Researcher: The target is a DUF5318 domain-containing protein from Actinomadura: MRPRLVVDYGLAKRAALAELRSGSLTRDDACDAHPYLLRAAKHHGEPTEAPCPVCERERLTHVTYVYGDELGRYEGRVKATAELAAMDREYGEFRVYVVEVCQSCAWNHLAMSYVLGHGE

The starting nanobody, numbered sequentially along its chain, is: EVQLVESGGGLVQPGGSLRLSCAASGFTVSSASFGWFRQAPGQEREFVALIVAYSDNTDYSDSAKGRFTISRDNAKNTVYLQMNSLKPEDTGVYFCAAILGQGVIPNSELYRYWGQGTQVTVSS

Here is the predicted structure of the unmutated complex.
Amino acid sequence: MRPRLVVDYGLAKRAALAELRSGSLTRDDACDAHPYLLRAAKHHGEPTEAPCPVCERERLTHVTYVYGDELGRYEGRVKATAELAAMDREYGEFRVYVVEVCQSCAWNHLAMSYVLGHGE
Amino acid sequence: EVQLVESGGGLVQPGGSLRLSCAASGFTVSSASFGWFRQAPGQEREFVALIVAYSDNTDYSDSAKGRFTISRDNAKNTVYLQMNSLKPEDTGVYFCAAILGQGVIPNSELYRYWGQGTQVTVSS
Repeated sequence: MRPRLVVDYGLAKRAALAELRSGSLTRDDACDAHPYLLRAAKHHGEPTEAPCPVCERERLTHVTYVYGDELGRYEGRVKATAELAAMDREYGEFRVYVVEVCQSCAWNHLAMSYVLGHGE
Repeated sequence: EVQLVESGGGLVQPGGSLRLSCAASGFTVSSASFGWFRQAPGQEREFVALIVAYSDNTDYSDSAKGRFTISRDNAKNTVYLQMNSLKPEDTGVYFCAAILGQGVIPNSELYRYWGQGTQVTVSS
């Protein structure tokens, strides 16, 4: 599997957390995960070792979404990371979004995005 | 109270350009992630573009890449969608959506706040 156009959202995450510490961003605004995202995290989420940066009561869960015209009925679906290698070989170009979610306080942030698929 | 108000839609000829605006109130646009979505009659809402809070990171649908640009102007508290090389297929109601957290993705069901939409019609 060879990800392309990889974006790591760590700098944006650090900026958001700095705004929470300063009070410019409220906890209610940052911890606004939609109920559908929370449901996806509960039922299809993959655990991480990282504690939630806001509440520190729970480890973050990753939810992985796939998007692209070449995906047909799988457009917008949640996928396990183990499924991506096969999809990379089977489909033309598509994008993967990995979202980190805290199921306790509803913190949510884009962790990473990248492109898979045969491309062109 | 969070509000999003779209403007800038209209009738344009194929090949033309429009700039949509999404004026935000109740929060600062730099602290939120935004998406633009569109809906043609009888169709499901389709992702167009997103911009991530506290960054210049953007992403686009396959149909928008190379033609559309999402941006924000913090001084005017407004997000824009610059649409160039417009095609009849771009016709639809364009919606601005926001999430104040940063879990922004192309899935319209995950956005918390929505504008009422602005009509774009591309016709000869």

Modeller: Every structure and effect on binding here is computed, not measured.

Researcher: What does Q102->S do in the binder's CDR3?

Modeller: Q102 pairs its backbone with those of target N108 and L110 and rests against H109. Serine is predicted to improve binding and becomes the baseline. It keeps all these contacts, so glutamine's extra length seems unnecessary.

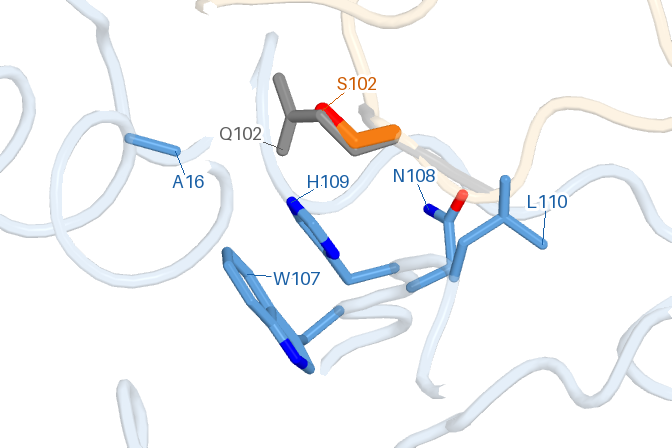
Q102->S, with the old side chain gray, the new one orange, and target A16, W107, N108, H109 and L110 blue. These views use one predicted model apiece and draw its polar contacts as dashes; the discussion ignores those that don't recur across predictions.

Researcher: And S102->Y, replacing that serine beside target H109?

Modeller: Predicted affinity falls sharply, so serine stays. Tyrosine reaches target A16, L25 and W107, but the backbone bond to N108 disappears, and binder Y54 loses target L25. The ring probably crowds the site.

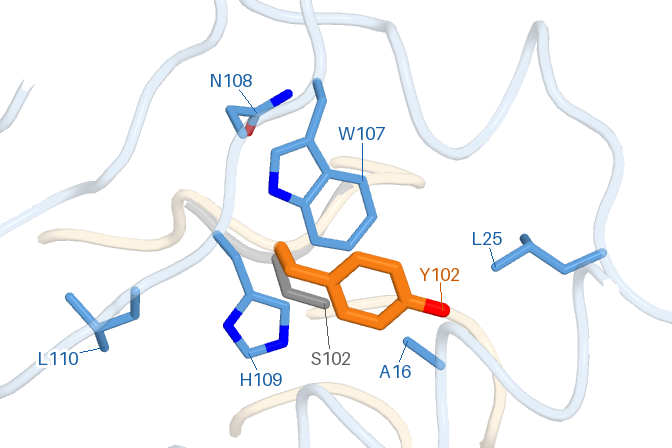
S102->Y among target A16, L25, W107, N108 and H109.

Researcher: What about the pair S102->Y/V104->W's smaller aromatic counterpart, S102->Y/V104->Y?

Modeller: S102 supplies the backbone pairing, while V104 only grazes target Y97 and L110. With tyrosine at both positions, the modelled interaction gets much weaker. The variant cannot be placed reliably, so its contacts offer no explanation.

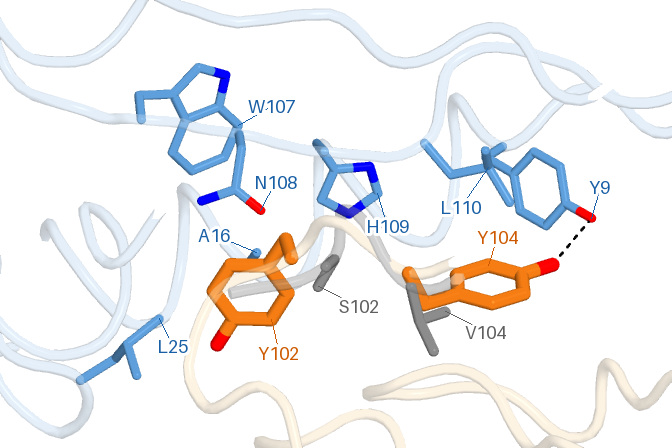
S102->Y/V104->Y with target Y9, W107, H109 and L110.

Researcher: How does I105->V fare, further along CDR3?

Modeller: I105 lies against target Y65, Y67 and Y97. Predicted affinity rises, and valine joins S102 in the baseline. It touches only Y97, but binder N107 now meets target Y65 and hydrogen bonds to the G76 backbone, while binder D59 settles against target Y97. Removing a methylene may let its neighbours fit closer to this aromatic surface.

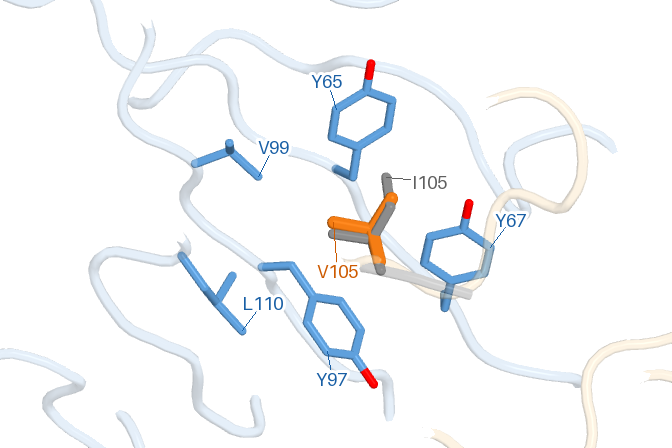
I105->V beside target Y65, Y67 and Y97.

Researcher: What happens with D59->M/V104->W?

Modeller: D59, in CDR2, forms a salt bridge with target R95 and a hydrogen bond to Y97; V104 just brushes target L110. The pair is predicted to impair binding severely, and no dependable arrangement emerges. Methionine cannot reproduce those polar bonds and tryptophan may be too large, but their effects cannot be separated.

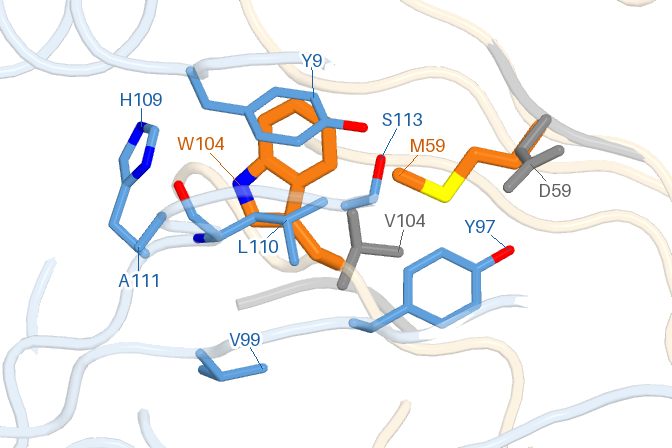
D59->M/V104->W laid onto the earlier design's pose, with target Y9, Y97, V99 and L110.

Researcher: And N57->W, also in CDR2?

Modeller: N57 sits against target Y9. The modelled interaction becomes far weaker, so asparagine stays. Tryptophan keeps Y9 and adds target V7, and binder L50 gains contact with target Y97. These contacts do not explain the loss.

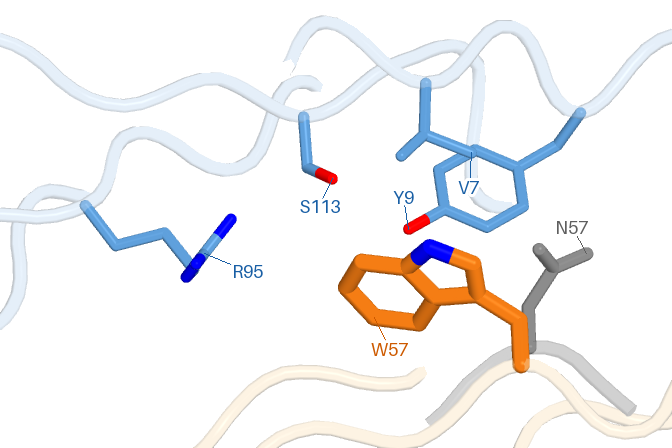
N57->W near target V7, Y9 and R95.

Researcher: What does S102->Y do now that V105 is present?

Modeller: Serine still pairs with target N108 and L110 and touches H109. Predicted affinity again drops steeply. The ring lodges among target A16, L25, A30, W107 and H109, while binder Y54 loses target L25 and binder L100 loses target D29 and D32. Making room for it apparently disturbs existing contacts.

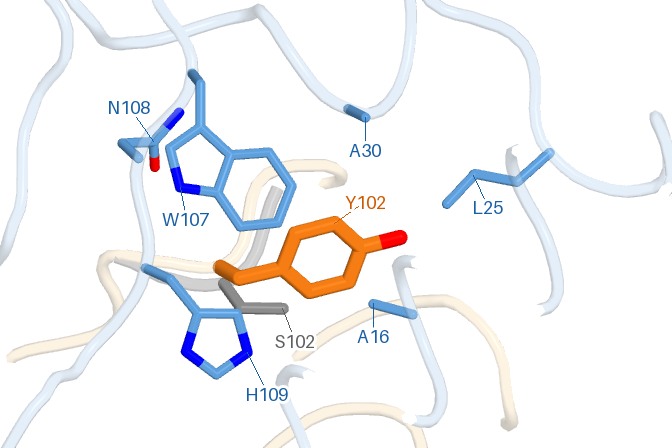
S102->Y with target A16, L25, A30, W107 and H109.

Researcher: How about P106->L in CDR3?

Modeller: Proline nestles against target Y67 and Y97. Leucine is predicted to impair binding greatly. It touches both tyrosines too, but binder G101 and S102 lose their backbone bonds to target D29 and N108, respectively. Proline's rigid ring may hold the loop in shape for that pairing.

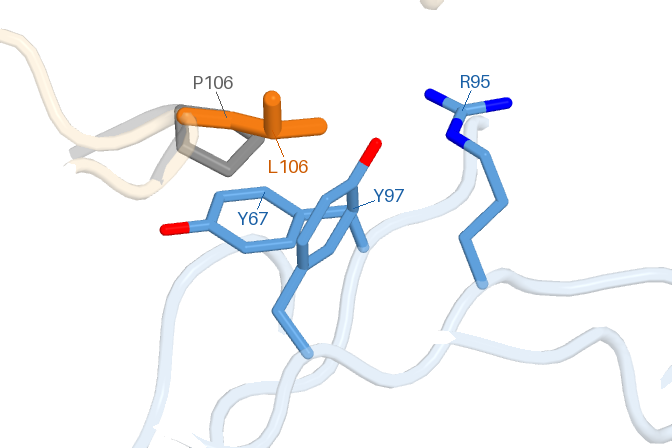
P106->L beside target Y67, R95 and Y97.

Researcher: What comes of S31->K/S102->G?

Modeller: S31, in CDR1, hardly reaches target L25, while S102 has its backbone pairing and its contact with target H109. The modelled interaction gets stronger, and both replacements enter the baseline alongside V105. K31 forms a salt bridge with target E19, G102 keeps the pairing, and binder G103 adds a backbone bond to target N108, although binder G101 and N107 give up some contacts. The new charge pair, glycine's backbone freedom, or both could be responsible.

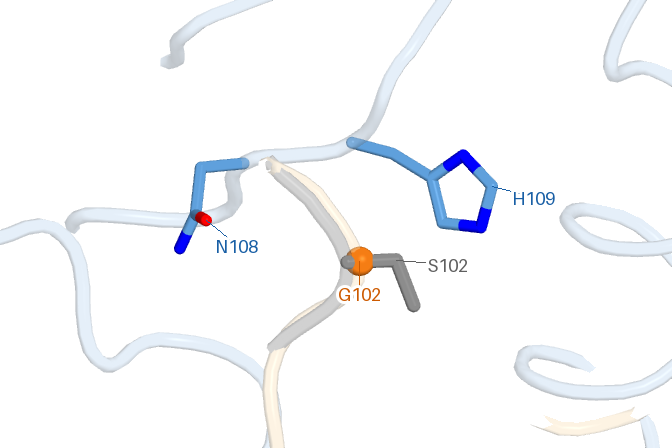
S102->G beside target N108 and H109.

Researcher: And G102->Y from this baseline?

Modeller: Glycine holds target N108 and L110 through its backbone alone. Predicted affinity falls a long way. Tyrosine retains those bonds and again lies against target A16, L25 and W107, but binder G103 loses its new backbone pairing and binder L100 its bond to target D32. Bulk here seems to cost more than its packing returns.

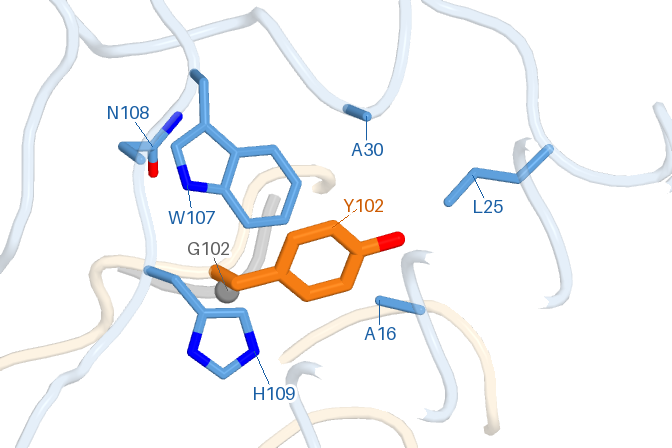
G102->Y among target A16, L25, A30, W107 and H109.

Researcher: What about the neighbouring position, G101->F?

Modeller: The G101 backbone hydrogen bonds to target D32. Phenylalanine makes the modelled interaction much weaker. It occupies the patch that tyrosine reached from 102, while the D32 bond goes, binder L100 loses target D29 and D32, and binder G102 unpairs from target N108. This ring probably displaces the loop too.

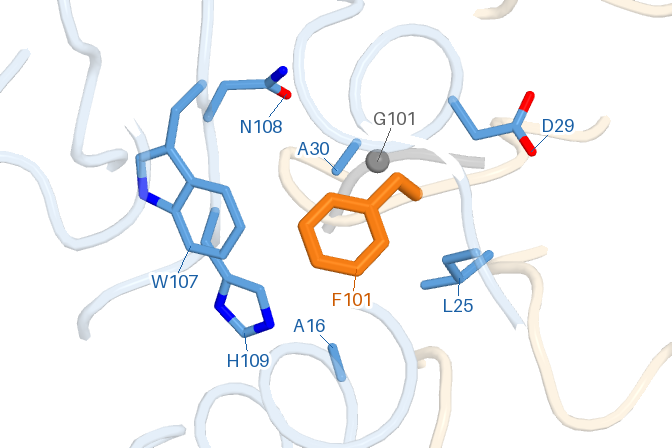
G101->F with target A16, L25, A30, W107 and H109.

Researcher: And G101->T, replacing the same glycine bonded to target D32?

Modeller: Predicted affinity is about the same, and glycine stays. Threonine touches target A30 and hydrogen bonds to N108, and binder R112 gains a salt bridge with target D32. These gains may offset the backbone bonds the loop loses to target D32 and N108.

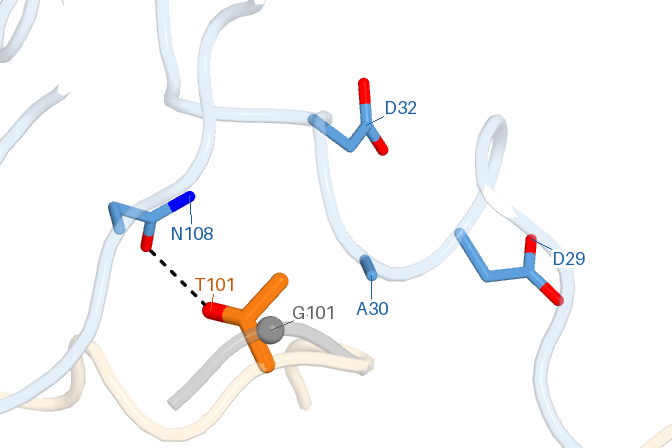
G101->T near target D29, A30, D32 and N108.

Researcher: How does S55->E/L110->F compare?

Modeller: S55, in CDR2, skims target A12, and the binder's own L110, in CDR3, contacts target H34 and L37. The modelled interaction is essentially unchanged, so neither replacement is kept. E55 meets target L11 and A12, and F110 adds target Y36 and Y65. Contacts lost by binder Y54, D59 and L100 may cancel the benefit.

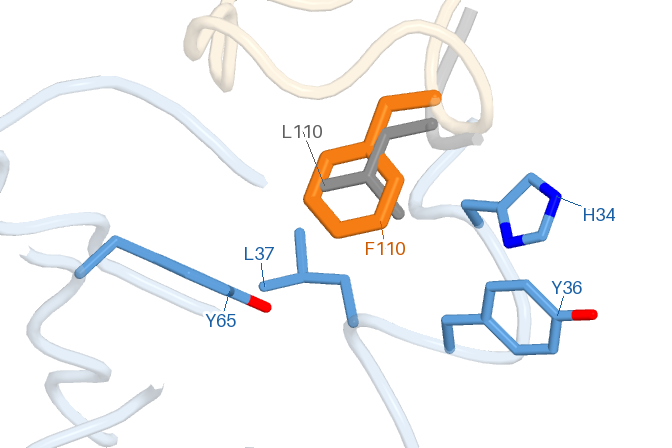
Binder L110->F beside target H34, Y36, L37 and Y65.

Researcher: What do L50->F/N57->F do in CDR2?

Modeller: L50 lies at the edge of contact with target Y97, and N57 rests on target Y9. Predicted binding holds about level, leaving the baseline as it is. F50 presses against target Y97 and L110, and F57 against target V7, Y9 and A12. Binder D59 loses its salt bridge with target R95, perhaps balancing the added packing.

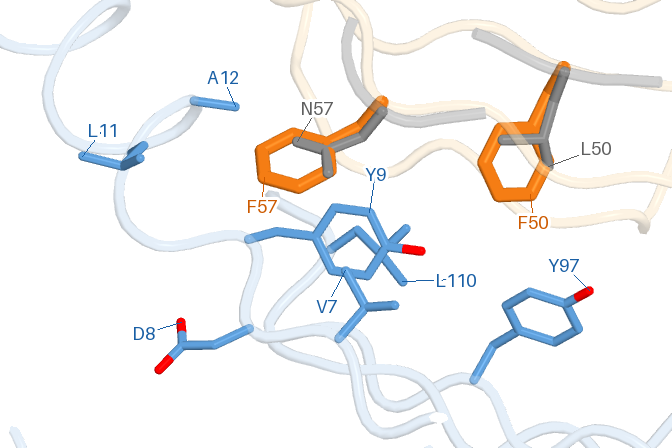
L50->F/N57->F with target V7, Y9, A12, Y97 and L110.

Researcher: Back in CDR3, what about G103->F?

Modeller: G103 hydrogen bonds to target N108 through its backbone. The replacement is predicted to impair binding heavily. Phenylalanine contacts target L37, V99 and N108, but those hydrogen bonds vanish. A large side chain probably prevents the backbone's close approach.

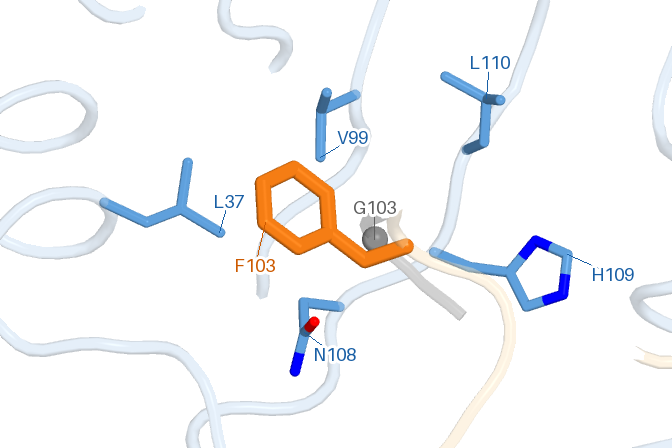
G103->F among target L37, V99 and N108.

Researcher: And G103->R, putting a charge where glycine bonds to target N108?

Modeller: Predicted affinity plunges. Arginine forms a salt bridge with target D32 and hydrogen bonds to the D29 and A30 backbones. However, the bonds to N108 go, and binder L100 and G101 both let go of target D32. Even a complementary charge seems unable to replace that backbone network.

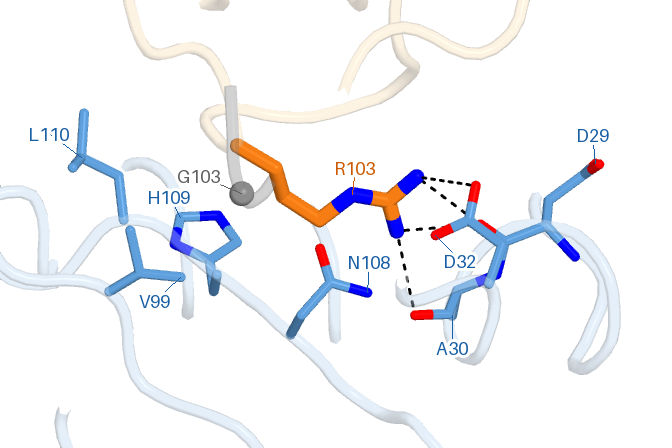
G103->R with target D29, A30, D32 and N108.

Researcher: What does G102->Q do, restoring the starting residue?

Modeller: G102 pairs with target N108 and L110. With glutamine, the modelled interaction gets far weaker. That pairing survives and contact with target H109 returns, but binder G103 loses its bond to the target's N108 backbone. This isolates an advantage of glycine over glutamine, possibly because it lets the adjacent backbone turn toward the target.

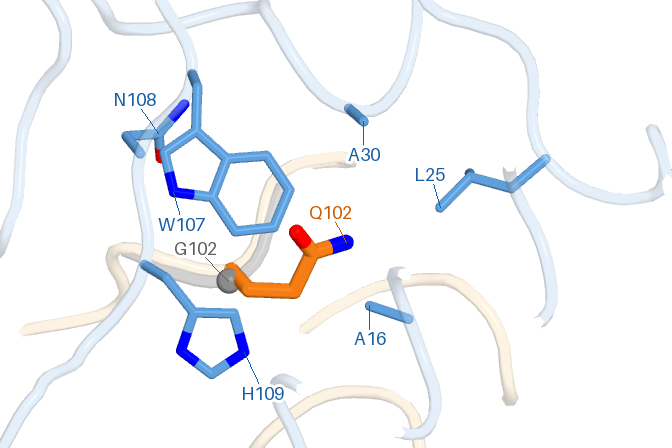
G102->Q near target W107, N108 and H109.

Researcher: And K31->W in CDR1?

Modeller: Lysine makes the salt bridge with target E19. Predicted affinity falls, so K31 stays. Tryptophan lies against target S24 and L25, the salt bridge is gone, and binder Y54 loses target L25. The charge pair appears more useful here than a ring competing for its neighbour's surface.

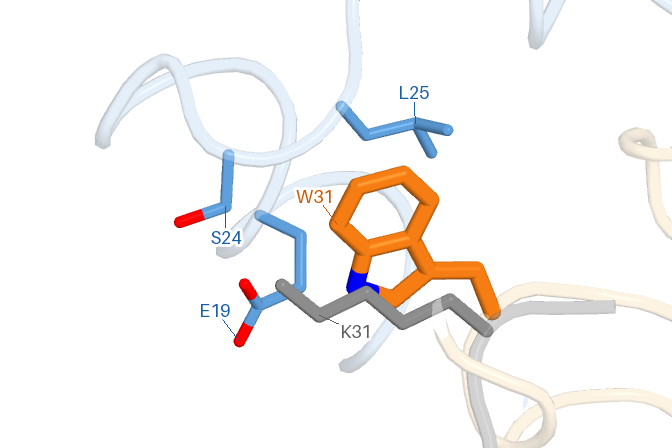
K31->W beside target E19, S24 and L25.

Researcher: Which design is best overall?

Modeller: The one carrying S31->K/Q102->G/I105->V, which is predicted to bind far better than the start: EVQLVESGGGLVQPGGSLRLSCAASGFTVSKASFGWFRQAPGQEREFVALIVAYSDNTDYSDSAKGRFTISRDNAKNTVYLQMNSLKPEDTGVYFCAAILGGGVVPNSELYRYWGQGTQVTVSS

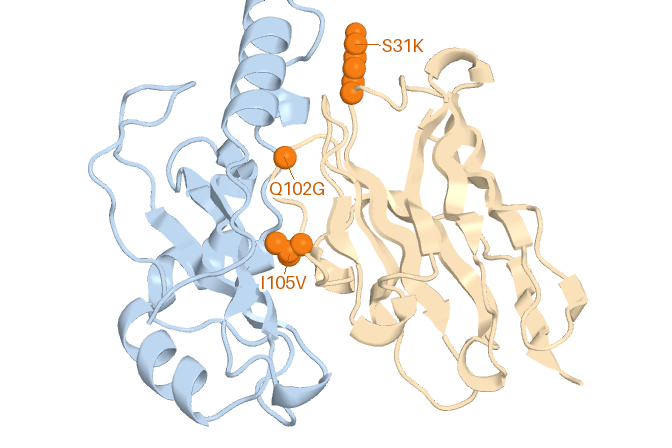
The whole final complex, with the target pale blue, the binder pale orange and the side chains that differ from the start as orange spheres.

Researcher: What does this target want from a binder?

Modeller: The predictions favor a slim CDR3 whose backbone, from 100 to 103, hydrogen bonds to target D32, N108 and L110. That means glycine at binder 102 and 103, with glycine or threonine at 101. They also favor compact V105 and rigid P106 against the target's tyrosines, and a hydrophobic residue at binder 110 against target H34 and L37.

Around that core, the favored design pairs binder K31 with target E19 and binder D59 with target R95, while binder Y54 covers target A15, A16 and L25. The predictions argue against aromatic rings at binder 101 to 103, glutamine at 102, arginine at 103, leucine at 106 and tryptophan at 31 or 57. Large rings at 104 are suspect, though they appear only alongside other replacements. Added side-chain contact brings no predicted gain in these variants when it comes at the expense of the loop's backbone bonds to target N108.